Mutations in a minibinder against a Nitrososphaerota Lrp/AsnC protein

The starting design is a 71-residue minibinder that lays two helices across the β-sheet of its target, an Lrp/AsnC ligand binding domain-containing protein from Nitrososphaerota, and pairs a strand with the sheet's edge. All structures and binding outcomes are computed, and none has been tested experimentally.

Target sequence: MNKAFVLLNVKSGYEDSIKDALKKIRGVTISHAIYGKYDFMITMESSTQDELKIDIFALRKMTGVTSTLSMIVIE

Starting binder sequence: MEKIEIHVSREEAVEIAAEILKELLEEVAEKGSKEVIEAAAEIIKILKEKKPDSVIFEDEDGNQIIIRADN

In silico complex, binder last:
């Protein structure tokens, strides 16, 4: 099982829509709004490395997401 | 796009990845956030138990630091 830890920033006004969207994404195991340089902290998992990378890329493409930083653990 | 690869023993890979995560979380999350601290601890536990083949840190521009375990 491959895992990722992802930090997101979001554009002002998109916090609630992103918060709701993150709760509905398959593969997201934890999502929390955080205080600091980033707005959200997310953990994800997937059975394949390629699927996990696709899911992280999709996060970057979500309306309102301005930056991401991910840590990807490959078994 | 920049890519840095580090080839280390499996034991060293776990230690380096855990240290980077701890430093990153101290920089980007406010101290005392229980949720962030618990999530980081769980990830570090997974690193120590699973001893993964690699850990990749990647930003939105595709810049990567890759830590590979050379058994």
């Amino acid at each position: 099982m491959n895992k990722a830890f992802v930090l997101l920033n979001v554009k002002s006004g998109y916090e609630d829509s992103i918060k709701d969207a993150l709760k509905k994404i398959r593969g997201v195991t934890i999502s929390h709004a955080i205080y600091g340089k980033y707005d959200f902290m997310i953990t994800m998992e997937s059975s394949t490395q390629d699927e996990l990378k696709i899911d992280i890329f999709a996060l970057r493409k979500m309306t309102g997401v301005t930056s991401t930083l991910s840590m990807i653990v490959i078994e | 796009m920049e890519k840095i690869e580090i080839h280390v023993s499996r034991e060293e890979a776990v230690e380096i990845a855990a240290e980077i995560l701890k430093e990153l979380l101290e920089e980007v999350a406010e101290k005392g956030s229980k949720e962030v601290i618990e999530a980081a601890a769980e990830i570090i536990k997974i690193l120590k138990e699973k001893k993964p083949d690699s850990v990749i840190f990647e930003d939105e521009d595709g810049n990567q630091i890759i830590i590979r375990a050379d058994n």

The binder's helices cover target Phe5, Leu69, Met71 and Val73, while binder residues 53 to 60 make backbone hydrogen bonds with target Ile74, Ile72, Ser70 and Thr68. Each design mutates the best binder so far, called the reference, and is compared with it. Mutations carry forward only when a design becomes the reference.

Design 1, A17H+E30N, replaces residues that graze target Met71 and Tyr35, respectively. The pair is predicted to impair binding severely. The binder cannot be placed reliably, and the faint original contacts do not explain the loss.

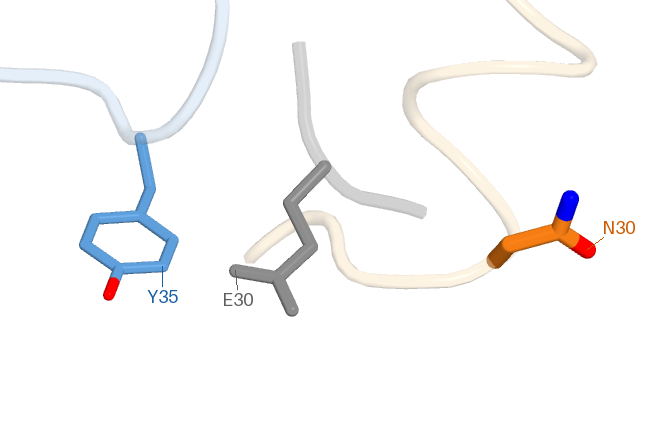
E30N, overlaid on the earlier pose near target Tyr35, with the old side chain gray, the new one orange and target residues blue. Dashes in these pictures mark polar contacts in a single prediction; the text counts only contacts that most of the models share.

In design 2, P52N+I56F, the original proline rests on target Val73 and the isoleucine's backbone pairs with target Ile72. Introducing both mutations greatly lowers predicted affinity. No dependable complex emerges, perhaps because an aromatic ring crowds the paired strands.

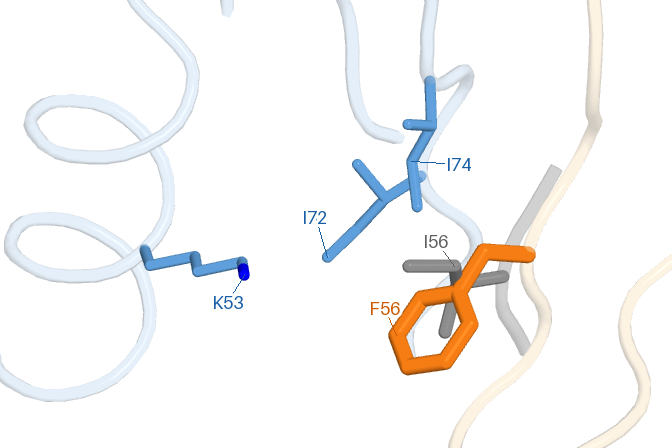
I56F beside target Lys53, Ile72 and Ile74.

Design 3, E30I+I56Y, revisits the light contact with target Tyr35 and the pairing with target Ile72. Its predicted classification is affinity-reducing. Placement is again uncertain, consistent with a poor fit for rings at binder position 56.

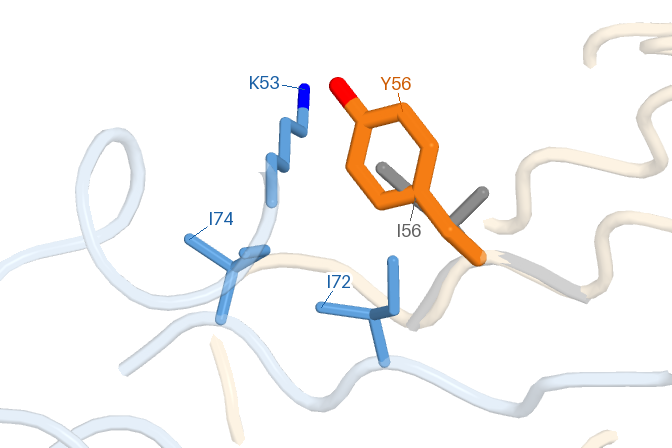
I56Y beside target Lys53, Ile72 and Ile74.

Design 4 is L21I+L47I+E58K+E60P. The leucines cover target Phe5, Met71 and Val73, binder Glu58 forms a salt bridge with target Arg60, and binder Glu60 pairs with target Thr68. With these mutations, the binder is expected to fall far behind the reference. Its position is unresolved; lysine may repel the arginine, and proline lacks the amide hydrogen used in strand pairing.

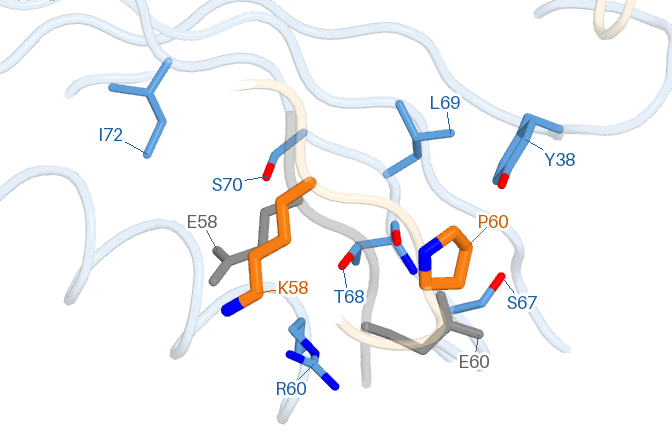
E58K+E60P near target Arg60, Thr68 and Ser70.

Design 5, L21V+K50R, alters a leucine touching target Phe5 and Met71 and a lysine against target Glu75. Predicted binding hardly moves. Binder Arg50 gains a salt bridge to target Glu75, possibly offset by the like charge of target Lys3 nearby and reduced packing by binder Val21 and Leu47.

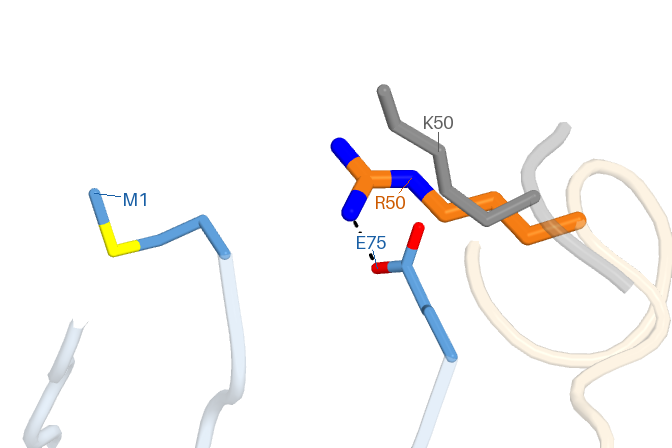
K50R with target Met1 and Glu75.

Design 6, A29D+E35I, changes an alanine skimming target Tyr35 and a glutamate lying against target His32. Introducing the pair raises predicted affinity, and this design becomes the reference. The contacts stay much the same and offer no clear explanation, though isoleucine may suit the largely nonpolar surroundings better than a carboxylate.

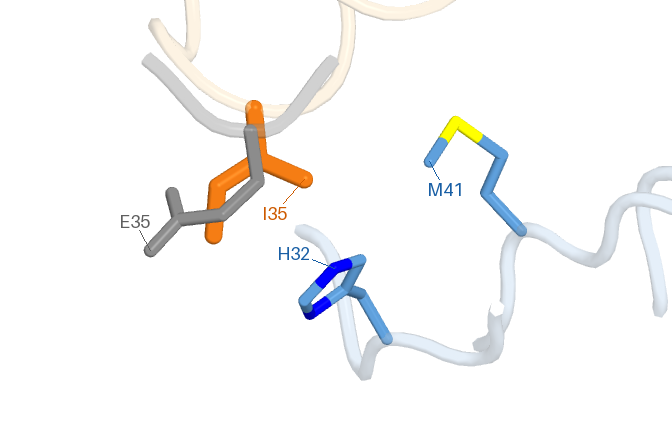
E35I with target His32 and Met41.

Design 7 is L24F+D29N+I46V+D59E. The leucine meets target Leu7 and Leu69, the isoleucine meets target Lys3, and both aspartates make only glancing contact. The prediction classes it as strongly affinity-reducing. Binder Phe24 loses target Leu7, while binder Val46 and Asn29 have less contact than their predecessors, suggesting poorer seating of the helices.

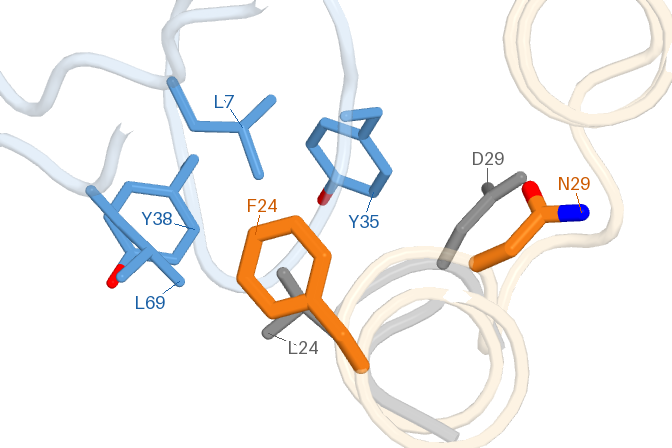
L24F+D29N among target Leu7, Tyr35, Tyr38 and Leu69.

Design 8, E27T+D53E+F57W+E60L, changes residues that respectively form a salt bridge with target Lys37, pair with target Ile74, cover target Met71 and pair with target Thr68. As long as this set is included, the binder is expected to trail the reference badly. No reliable arrangement is found; removing the salt bridge and enlarging the ring may both contribute.

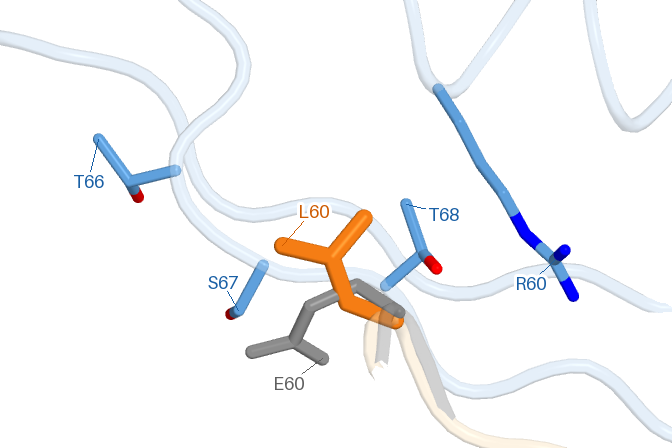
E60L near target Arg60, Thr66, Ser67 and Thr68.

Design 9 is L24W+E27Q+S54W+D59H. The original helix residues engage target Leu7, Leu69 and Lys37, the serine pairs with target Ile74, and the aspartate is peripheral. The combination sharply impairs modeled binding. The complex is poorly defined, plausibly because the tryptophans demand too much room.

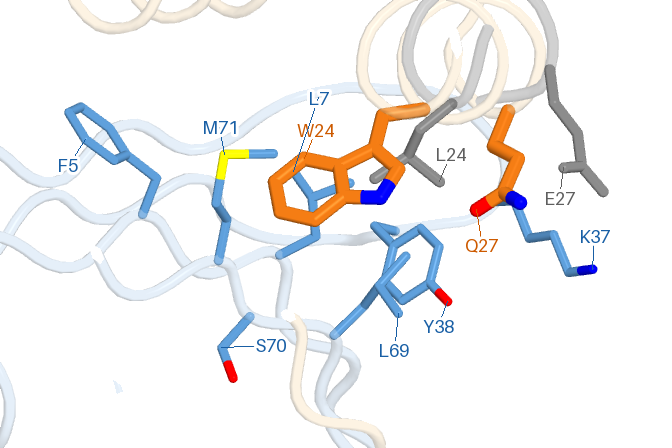
L24W+E27Q near target Leu7, Lys37 and Leu69.

Design 10, L47M+V55I+I56L+F57I, exchanges hydrophobic residues along target Met71, Ile72 and Val73. These mutations lower predicted affinity. Binder Leu56 and Ile57 add contacts, but binder Met47 disengages and binder Leu21 leaves target Phe5 and Met71. Losses under the helices may outweigh gains along the strand.

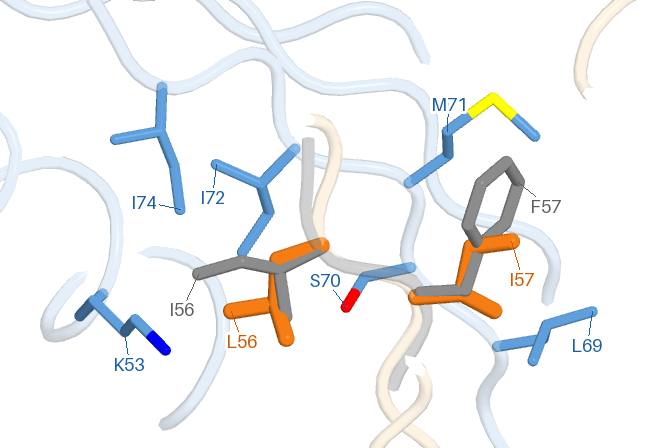
I56L+F57I with target Leu69, Met71, Ile72 and Ile74.

Design 11, L21F+I46L+D53E+E58K, alters helix contacts with target Phe5, Met71 and Lys3, and strand contacts that include target Ile74 and Arg60. Its computed classification is strongly affinity-reducing. The binding geometry is uncertain, and repulsion between binder Lys58 and target Arg60 is again a possible cause.

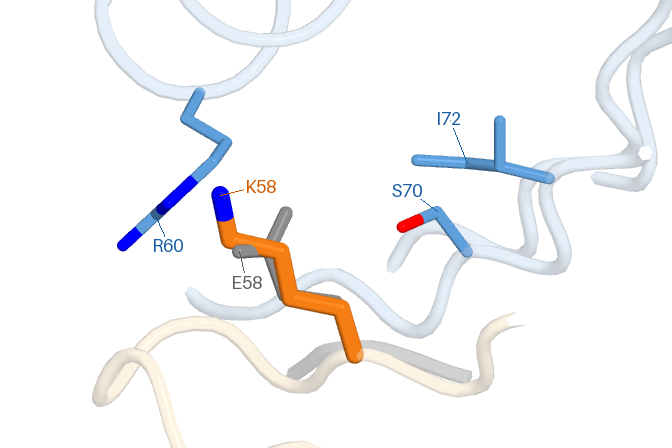
E58K near target Arg60, Ser70 and Ile72.

Design 12, D53R+I56M, replaces residues whose backbones pair with target Ile74 and Ile72. With both included, the binder is expected to underperform the reference. Pairing survives and the methionine touches target Ile72, but binder Leu47 and Lys50 lose target Met71 and Glu75, respectively, suggesting an unfavorable shift.

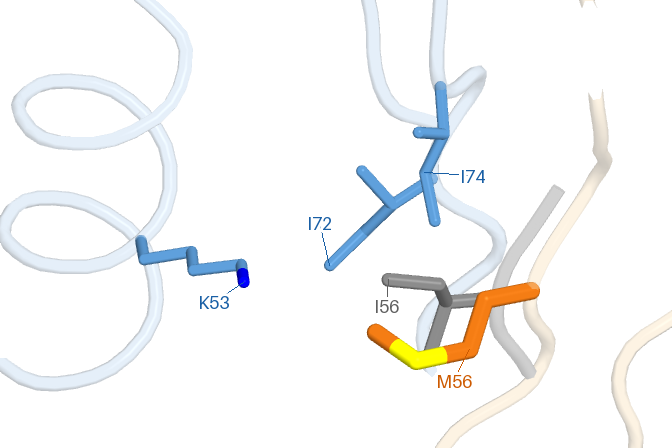
I56M beside target Lys53, Ile72 and Ile74.

Design 13, E27Y+E60A, removes glutamates that bond to target Lys37 and Thr68. The pair is predicted to weaken binding greatly. The tyrosine leans on target Lys37, whose salt bridge passes to binder Glu30, and the alanine keeps backbone pairing but cannot supply the side-chain hydrogen bond to target Thr68. One or both original carboxylates probably matter.

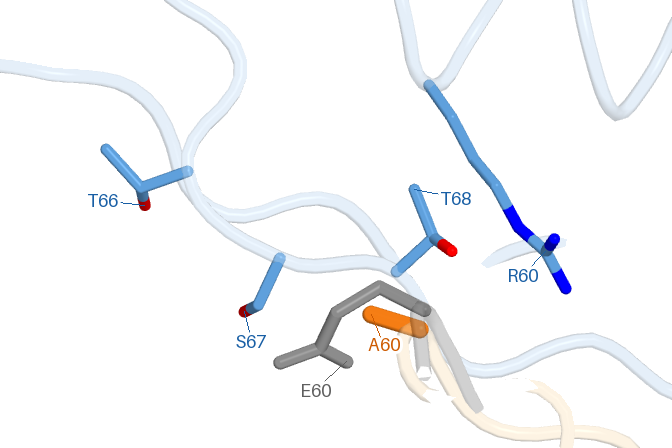
E60A near target Arg60, Ser67 and Thr68.

Design 14, P52A+I56V, returns to the proline on target Val73 and the isoleucine paired with target Ile72. Introducing them greatly raises predicted affinity, making this the reference. Binder Ala52 now also reaches target Ile74, and binder Val56 nestles against target Ile72. Binder Leu24 gains target Met71, binder Ala39 gains target Phe5, and binder Glu42 forms a salt bridge with target Lys3, while binder Leu21 withdraws. The smaller residues may let the whole binder settle differently.

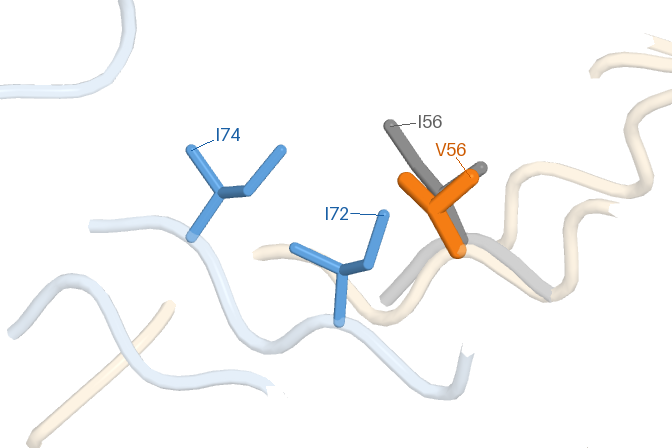
I56V beside target Ile72 and Ile74.

Design 15 is D29G+A39V+E42L+E60H. The aspartate touches target Gly36, the helix residues engage target Phe5, Met41 and Lys3, and binder Glu60 bonds to target Thr68. It is predicted to be affinity-reducing. The histidine adds contacts, but these may not repay the lost contact with target Gly36 and salt bridge with target Lys3.

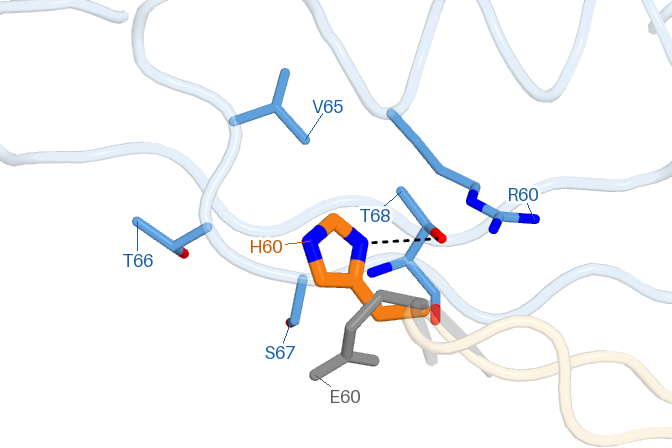
E60H near target Arg60, Thr66, Ser67 and Thr68.

Design 16, I43V+I46H, changes isoleucines that together cover target Met1, Phe5, Met71 and Val73. Carrying both, the binder is expected to lag far behind the reference. The valine loses target Met71 and the histidine loses target Met1, suggesting that this patch needs substantial nonpolar side chains.

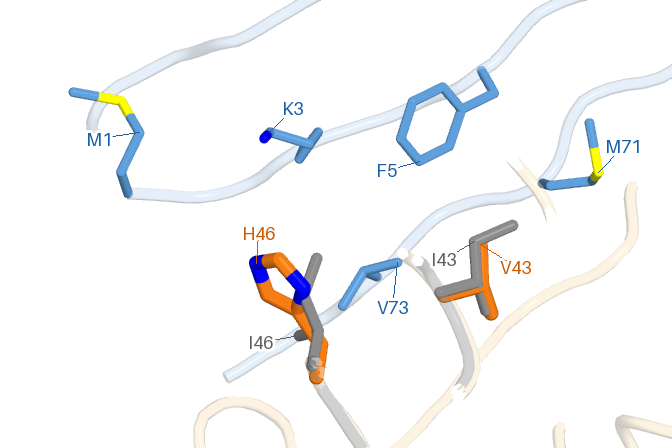
I43V+I46H with target Met1, Phe5, Met71 and Val73.

Design 17, E58V+D59L, replaces the salt-bridge partner of target Arg60 and its lightly engaged neighbor. The change severely impairs predicted binding. The valine touches target Phe57 and Ser70, but the salt bridge disappears, as does backbone pairing between binder Glu60 and target Thr68. This end of the strand probably loosens.

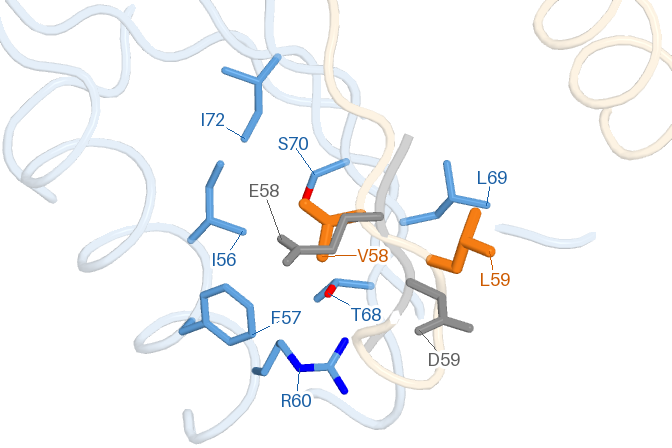
E58V+D59L near target Phe57, Arg60, Thr68 and Ser70.

Design 18, D29E+A39I+V55L+F57Y, alters a loop contact with target Gly36, helix contacts with target Phe5 and Met41, and strand contacts with target Val73 and Met71. Introducing the set sharply lowers predicted affinity. Binder Ile39 trades target Met41 for Thr43, the other mutated residues also switch partners, and binder Glu42 and Ile43 leave target Phe5. Added bulk may lift the second helix.

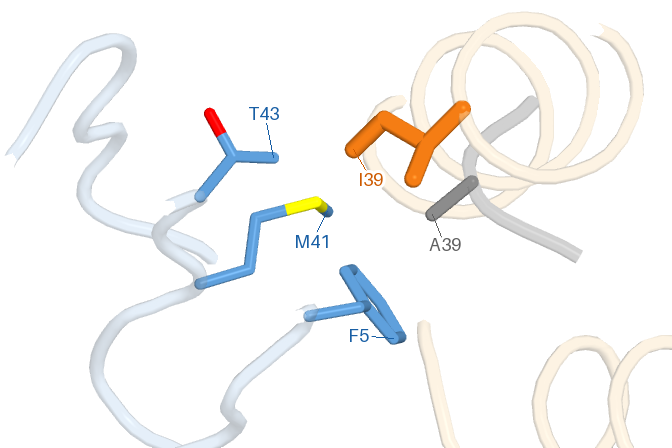
A39I with target Phe5, Met41 and Thr43.

Design 19 is L24I+V28Q+E30G+K31E. The leucine contacts target Leu7, Leu69 and Met71, the valine brushes target Tyr35, and the others have no persistent contact. With this set, the binder is expected to outbind the reference, which it replaces. Binder Ile24 retains target Leu69 and Met71, binder Gln28 hydrogen-bonds to the backbone of target Tyr35, and binder Glu27 settles against target Lys37. The new bond may help, although no mutation is isolated.

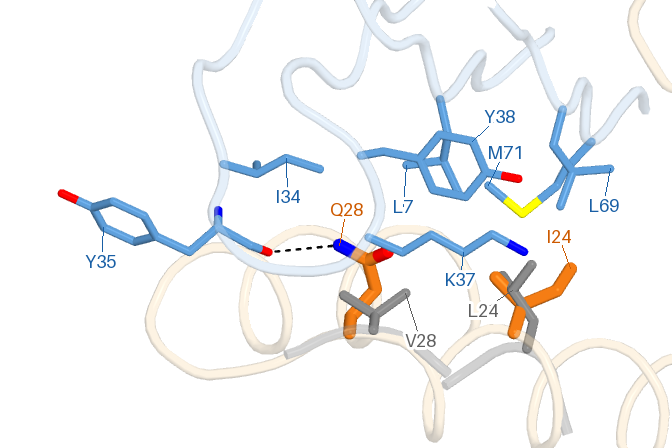
L24I+V28Q near target Tyr35, Lys37, Leu69 and Met71.

Design 19 is the best overall and is predicted to bind far better than the starting design, with a confidently modeled interface. It carries L24I+V28Q+A29D+E30G+K31E+E35I+P52A+I56V.

Final binder sequence: MEKIEIHVSREEAVEIAAEILKEILEEQDGEGSKIVIEAAAEIIKILKEKKADSVVFEDEDGNQIIIRADN

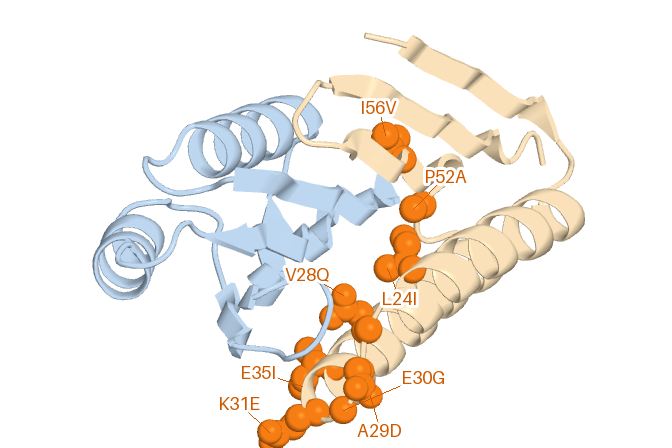
The final complex, with the target pale blue, the binder pale orange and side chains that differ from the start as orange spheres.

Because every design combines mutations, preferences at single positions are inferences. The predictions favor a binder that pairs its backbone with target Thr68, Ser70, Ile72 and Ile74, with compact residues such as binder Ala52 and Val56 along that edge. They favor nonpolar cover for target Phe5, Met41, Leu69, Met71 and Val73, supplied by binder Ile24, Ile35, Ile43, Ile46, Phe57 and a small Ala39. Around this core, they favor binder Glu27, Glu42 and Glu58 opposite target Lys37, Lys3 and Arg60, with binder Gln28 and Glu60 hydrogen-bonding to the target backbone. They disfavor aromatic rings at binder positions 24 and 56, added bulk at 39, smaller or polar replacements at 43 and 46, and loss of the interface glutamates, even when the replacement makes new contacts.